# Tuning a minibinder against a RelE/StbE family toxin

Our target is an addiction module toxin of the RelE/StbE family, from Pseudomonadota. The site we are looking at combines a strand, which offers backbone hydrogen bonds, with a helical surface where leucines lie among polar and charged side chains.

Here is the target: MAYSIQIKPSAQKDLLKLPPQNQTRLLDAIQTLSVNPRPSGIKKLQEHELYRLRVGDYRIIYAIQDQELLILVATIGHRKDVYRR

And here is our starting binder, 92 residues long: MNLKKKIVKKLKKAPKKLQKVQKEAEKSGGKGAAAVPVLGQMFRQPSAEFKKLLRTGSRSRSAFEDVIESVDTVSKLMDNLLRRLRRLRRRQ

Predicted structure:
């Protein structure tokens, strides 16, 4: 059963700031989380039950709410800037 | 134009724009097709918030302005994808 996707407004703005080709790559990667919320290569962050997915030089920080079948994307950014929120 | 009417107008346009993006993705061999469902879900967030504001009788100008900003952000993401897909197709 597929998970619903929500993207925090701040993460939507982060996405819009990126070059358009990377906007497409990241949206595609986010859609994949709907079908497979824990893909190979993710890292569980020790704080707040968050996960990190790498897409090129970019990172998607997200939460998984299994009972609600929901993926919540909290942060999108370059690997060096991901935690500056 | 008041903020409620502005939001209604923007939300009516969103499905048409998403359909254009999907058609262009199909013409490009499926590039960007996976982004279409995510963009659709992203429009549902401000749409649901707008309905909640109307149902509760909110008078908060800033809450309606936040809905407009969210719809505009998603609309710009759709525009960027559409423009990119059309550019890639012309170079073939």
């Amino acid at each position: 059963m597929a998970y619903s996707i929500q993207i925090k407004p701040s993460a939507q703005k982060d996405l819009l700031k990126l070059p358009p080709q990377n906007q497409t790559r990241l949206l595609d990667a986010i859609q994949t989380l709907s079908v497979n919320p824990r893909p190979s290569g993710i890292k569980k962050l020790q704080e707040h039950e968050l996960y990190r997915l790498r897409v090129g030089d970019y990172r998607i920080i997200y939460a998984i709410q299994d009972q609600e079948l929901l993926i919540l994307v909290a942060t999108i950014g370059h690997r060096k800037d991901v935690y500056r929120r | 134009m008041n903020l409620k009417k502005k939001i209604v107008k923007k939300l009516k346009k969103a499905p048409k724009k998403l359909q254009k993006v999907q058609k262009e993705a199909e013409k490009s061999g499926g590039k960007g097709a996976a982004a279409v469902p995510v963009l659709g879900q992203m429009f549902r967030q401000p749409s649901a918030e707008f309905k909640k504001l109307l149902r509760t009788g909110s008078r908060s100008r800033s809450a309606f302005e936040d809905v407009i900003e969210s719809v505009d952000t998603v609309s710009k993401l759709m525009d960027n994808l559409l423009r990119r897909l059309r550019r890639l197709r012309r170079r073939q």

The structures and binding effects you will meet are all computed, and none is measured.

The binder's second helix reaches from the target's strand, around Ile5 and Ile7, across to Leu27 and Gln31. Its third helix lies along target Lys13, Leu16 and Gln23. Every swap is made in the binder, and each candidate is compared with the best design so far, the current lead.

## p.Ala34Gly

We begin in the second helix, where Ala34 rests against target Asp28 and Gln31. With glycine here, the binder's predicted hold on the target tightens, and this candidate becomes the current lead.

Gly34 gives up that packing and makes a backbone hydrogen bond to Asp28. Removing the methyl group may let the main chain come closer.

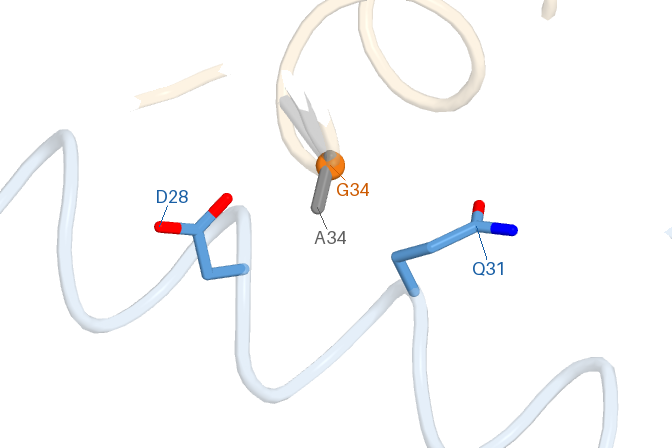
Here is p.Ala34Gly beside target Asp28 and Gln31, with old side chains gray, new ones orange and target residues blue in these close-ups. Only one of the repeated predictions is pictured each time, with dashes for its possible hydrogen bonds; the text counts only contacts that most of the models share.

## p.Leu82Ala + p.Arg84Tyr

Over in the third helix, Leu82 has no lasting contact with the target, while Arg84 touches target Gln21. Predicted binding increases with this pair, so both swaps join Gly34 in the current lead.

Ala82 stays out of the interface, and Tyr84 covers target Pro20 as well as Gln21. Elsewhere, binder Leu81 reaches target Leu27, while binder Asn80 loses its hydrogen bond to target Gln23. Aromatic rings often sit well against proline, which is a plausible explanation, but we cannot divide the credit between swaps made together.

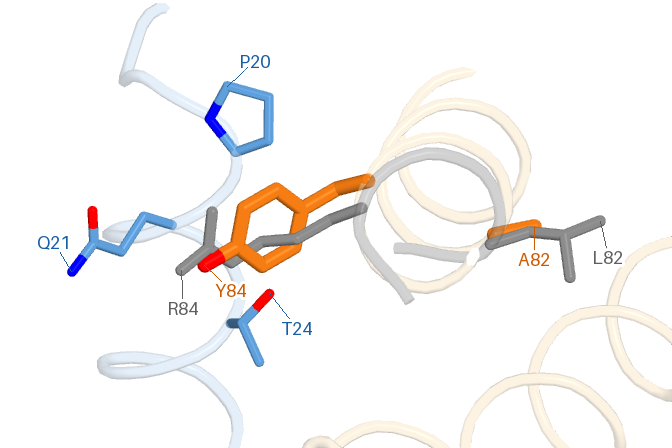
The swaps p.Leu82Ala + p.Arg84Tyr appear with target Pro20, Gln21 and Thr24.

## p.Thr73Ile

In the current lead, Thr73 of the third helix leans on target Gln12. Isoleucine comes out as a neutral change in the prediction, so we keep threonine.

Ile73 spreads across target Gln12, Lys13 and Leu16. Binder Gln41 also meets target Ser4, and binder Asn80 regains its bond to Gln23. Notice that extra contacts need not bring a better result.

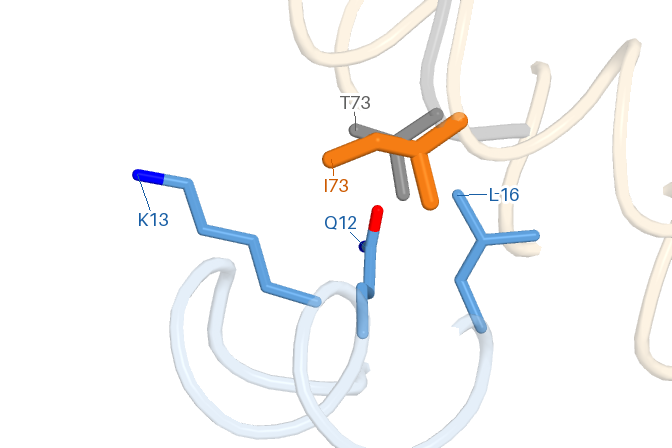
Target Gln12, Lys13 and Leu16 are drawn around p.Thr73Ile.

## p.Asp66Glu

Asp66, also in the third helix, has no regular partner on the target. The modelled interaction is essentially unaffected by glutamate, and the current lead stands. The longer side chain finds no partner either, so we have probably just repositioned a charge outside the interface.

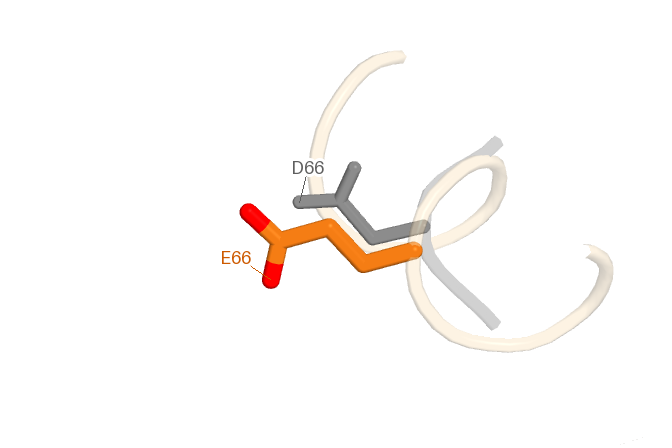
This is p.Asp66Glu, with no target residue near enough to draw.

## p.Gln45Asn

Now to the target's strand, where Gln45 of the binder's second helix lies against Gln6 and hydrogen-bonds to the backbone of Ile7. With asparagine, predicted affinity is similar, and we keep glutamine.

The shorter amide only grazes Gln6 and loses the backbone bond, while binder Asn80 bonds to target Gln23 again. Either these changes offset each other or the original bond contributes little.

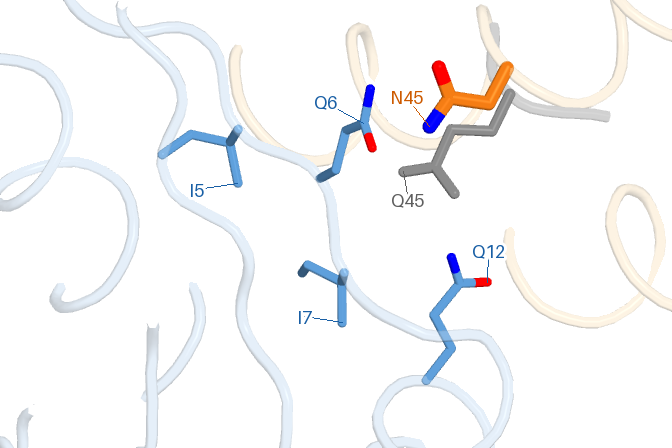
We see p.Gln45Asn with target Ile5, Gln6, Ile7 and Gln12.

## p.Gln45Arg

The same glutamine, with its contacts to target Gln6 and Ile7, now becomes arginine. The expectation is that binding stays about the same, so the swap is not kept.

Arg45 holds no stable contact with the target, and no new contact appears elsewhere. Together with the asparagine result, this suggests that position 45 bears little load.

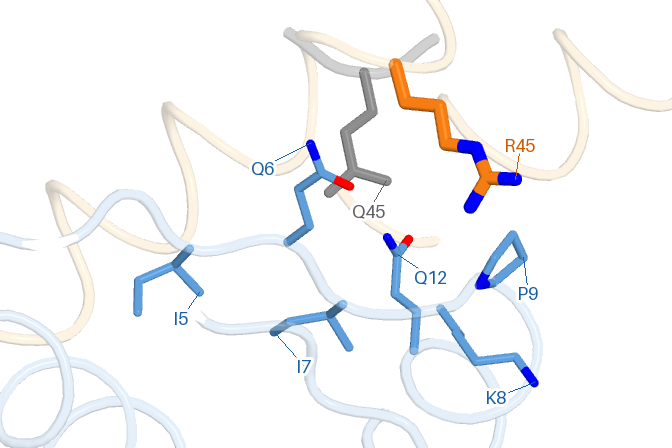
Here p.Gln45Arg is shown with target Ile5, Gln6, Ile7, Lys8, Pro9 and Gln12.

## p.Ala35Phe

Ala35, in the second helix, sits against target Leu27 and makes a backbone hydrogen bond to Asp28. With phenylalanine, the binder's modelled grip loosens, and alanine stays.

Phe35 keeps those contacts and adds packing against target Thr24 and Asp28. But binder Leu81 leaves target Leu27 for Pro20 and Gln23, and binder Thr73 picks up target Lys13. The ring may act as a wedge that shifts the neighbouring helix.

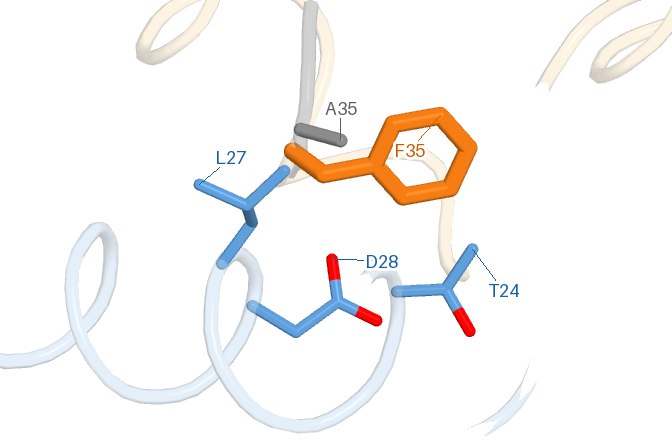
Target Thr24, Leu27 and Asp28 accompany p.Ala35Phe.

## p.Glu69Asn

Glu69, in the third helix, touches target Lys13 and forms a salt bridge with it. With asparagine, we see no real change in computed binding, and the current lead remains.

Asn69 loses both interactions. A likely reading is that this salt bridge is worth little, as often happens when water competes for the charges.

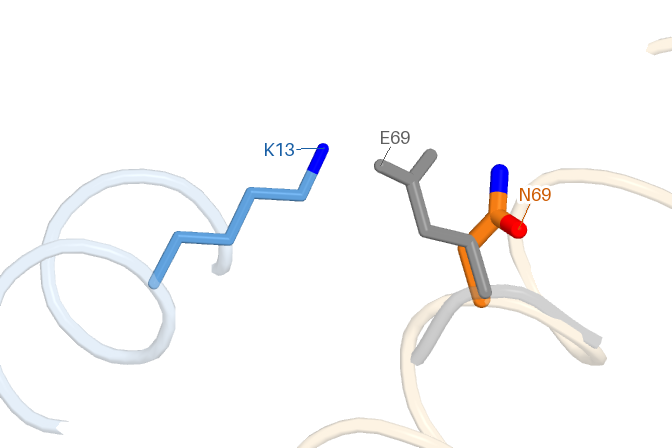
This view shows p.Glu69Asn and target Lys13.

## p.Pro37Leu + p.Leu77Gln

Pro37 in the second helix touches target Gln31, while Leu77 in the third nestles among target Leu15, Leu16 and Gln23. The prediction for this pair is a large setback, and neither swap is kept.

Leu37 still meets Gln31, but Gln77 retains only Leu16, and binder Leu81 loses target Leu27. I suspect the cost of putting a polar amide into a greasy patch. Replacing proline could also alter the second helix, though, and this candidate cannot separate the effects.

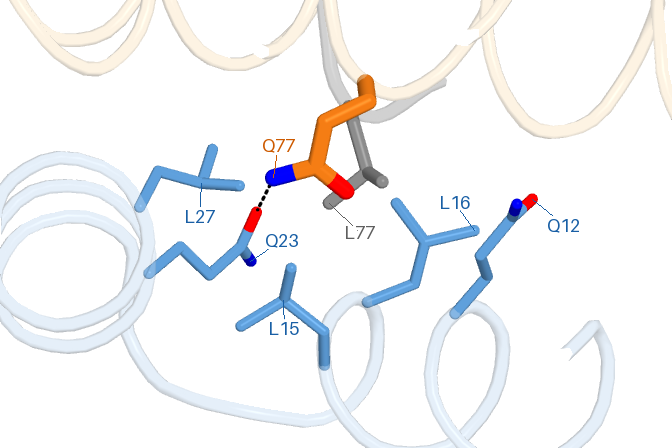
The p.Leu77Gln swap is drawn with target Gln12, Leu15, Leu16, Gln23 and Leu27.

## p.Gly32Lys + p.Pro37Ser

Gly32, in a binder loop, just brushes target Thr24 and Asp28, and Pro37 again starts against target Gln31. The predicted interaction suffers, so we leave both swaps behind.

The new contacts look attractive: Lys32 touches Thr24 and forms a salt bridge with Asp28, Ser37 hydrogen-bonds to Gln31, and binder Asn80 bonds to target Gln23. Yet binder Leu81 and Tyr84 lose target Leu27 and Pro20, respectively. Perhaps the glycine, the proline or both set a backbone shape that supports this packing.

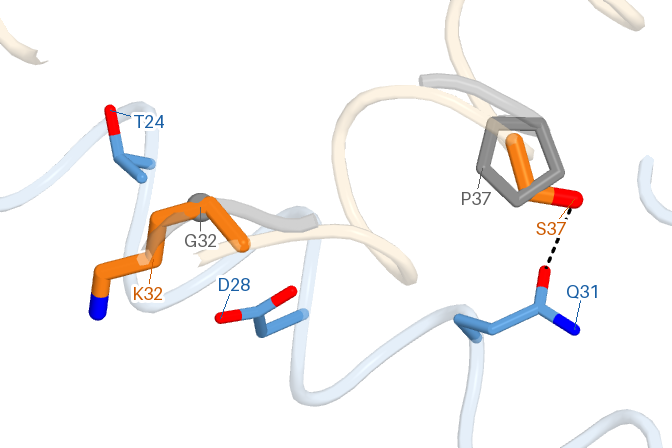
Here are p.Gly32Lys + p.Pro37Ser with target Thr24, Asp28 and Gln31.

## p.Glu69Ser

We return to Glu69 and its salt bridge with target Lys13. Serine gives a computed affinity close to that of the current lead, which we keep.

Ser69 makes a hydrogen bond to Lys13 instead. A salt bridge, a hydrogen bond and no contact at all have now fared alike, so this position seems permissive.

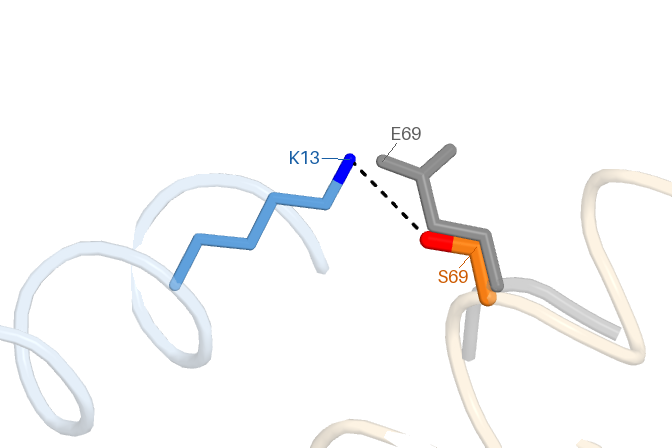
Target Lys13 is shown beside p.Glu69Ser.

## p.Asp72Glu + p.Thr73Ile

Of these neighbours in the third helix, Asp72 makes no persistent target contact, and Thr73 touches target Gln12. The pair is expected to leave binding much as it is, and we adopt neither.

Glu72 remains unengaged, while Ile73 again spans target Gln12, Lys13 and Leu16. Binder Asn80 touches target Pro20 and bonds to Gln23, but binder Gln45 loses its bond to target Ile7. These changes may be too minor to matter.

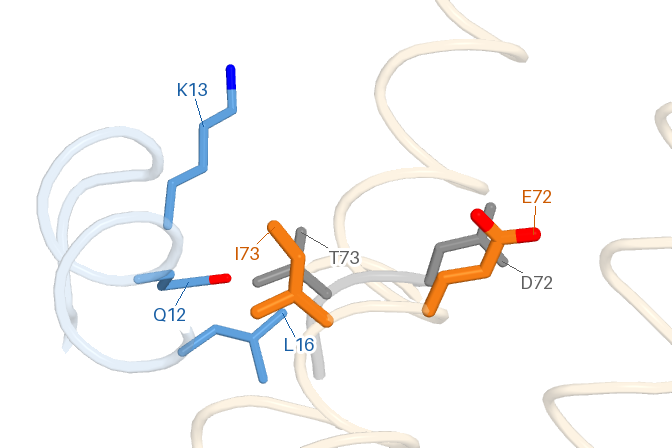
We see p.Asp72Glu + p.Thr73Ile with target Gln12, Lys13 and Leu16.

## p.Ala35Ser + p.Thr73Ile

Recall that Ala35 contacts target Leu27 and Asp28, and Thr73 contacts target Gln12. With both swapped, the predicted hold is about the same, and the current lead stays.

Ser35 preserves alanine's contacts and adds a hydrogen bond to Asp28. Ile73 makes its familiar wider contact, while binder Glu69 stops packing against target Lys13. Since isoleucine alone is neutral, serine appears tolerated, probably because it is small enough to fit.

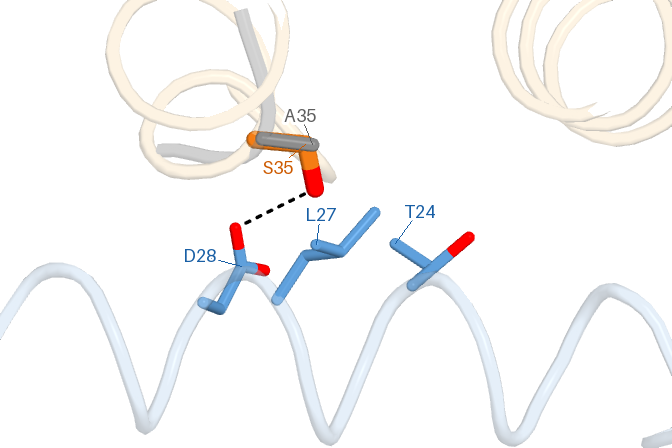
The p.Ala35Ser swap appears with target Thr24, Leu27 and Asp28.

## p.Lys76Gln

Lys76, in the third helix, lies against target Leu16. Glutamine produces no appreciable change in predicted binding, so lysine stays. Gln76 touches the same leucine, which suggests that the contact relies on the side chain's carbon stem more than its charge.

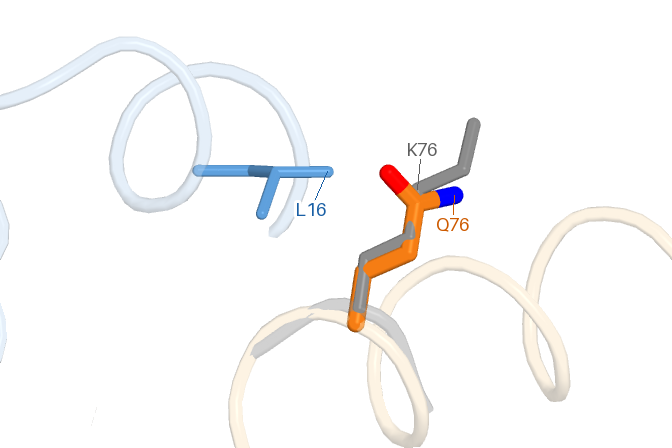
This is p.Lys76Gln next to target Leu16.

## p.Lys76Met

Now methionine replaces that lysine beside target Leu16. The modelled effect is neutral, and the swap is not carried forward. Met76 keeps the contact and finds no others, so a greasier side chain apparently has little more to gain here.

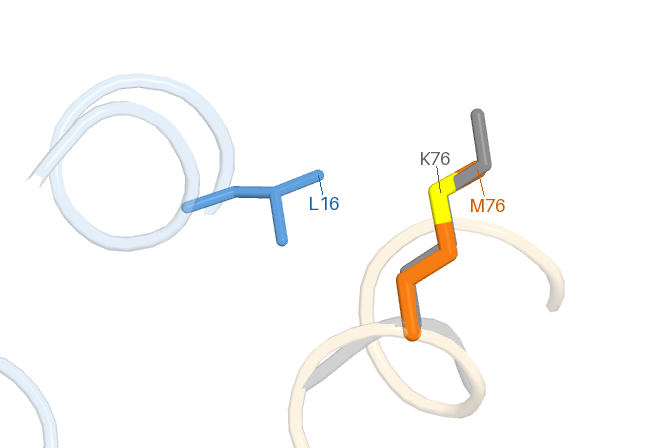
Target Leu16 is drawn with p.Lys76Met.

## p.Leu77Phe

Leu77, seated among target Leu15, Leu16 and Gln23, becomes phenylalanine. The prediction is that this weakens binding, so we keep leucine.

Phe77 retains those partners and adds target Gln12. Binder Gln41 gains target Ser4, but binder Gln45 loses its bond to Ile7, and binder Glu69 its packing against Lys13. Those losses are tolerated in other candidates, so the likelier cause is a ring that fits this spot less well than leucine.

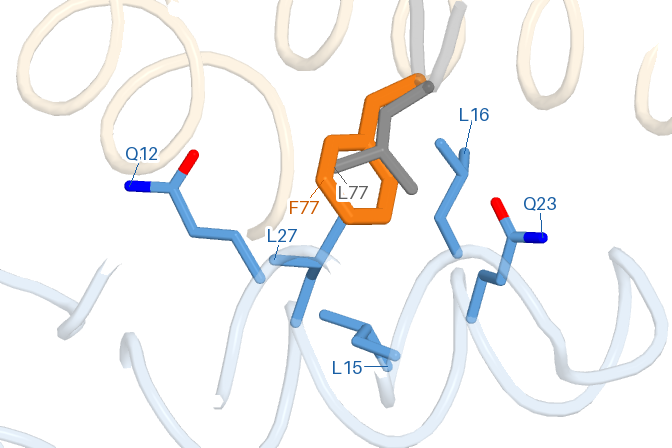
Here p.Leu77Phe sits among target Gln12, Leu15, Leu16, Gln23 and Leu27.

## What this target wants from a binder

Our best design overall is p.Ala34Gly + p.Leu82Ala + p.Arg84Tyr. It is predicted to bind better than the start, and its interface is modelled with confidence.

Here is its sequence: MNLKKKIVKKLKKAPKKLQKVQKEAEKSGGKGAGAVPVLGQMFRQPSAEFKKLLRTGSRSRSAFEDVIESVDTVSKLMDNLARYLRRLRRRQ

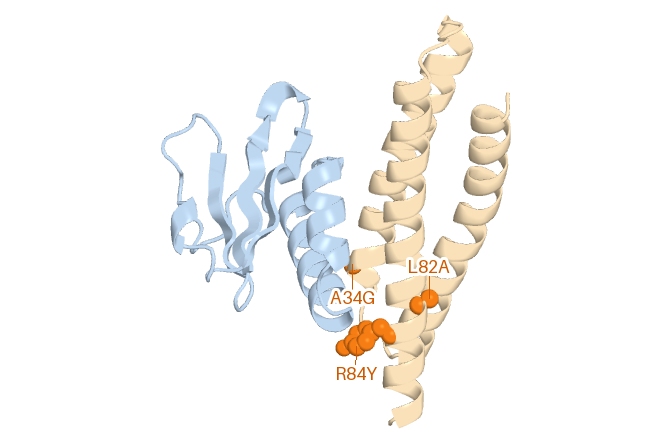
The whole final complex shows the target in pale blue and the binder in pale orange, with side chains that differ from the start as orange spheres.

The predictions favor small residues where the binder's second helix meets target Leu27 and Asp28: glycine at 34, and alanine at 35, with serine apparently tolerated there. In the third helix, they favor leucine at 77, against target Leu15 and Leu16, and tyrosine at 84, against target Pro20 and Gln21, though that tyrosine is tested only alongside Ala82.

Binder Leu81 against target Leu27 also looks worth preserving, since that contact disappears in several of the poorer candidates. Binder Val38, Leu39 and Met42 supply further nonpolar packing, and Gln41 bonds to the target's strand, but no swap tests these residues. Binder positions 45, 69, 73 and 76 accept the alternatives we have seen without predicted gain.

The predictions argue against bulky rings at 35 and 77. Less certainly, because the evidence comes from paired swaps, they also discourage a polar residue at 77 and the replacement of Gly32 or Pro37. Above all, they favor a close fit against the target's leucines over simply collecting more contacts.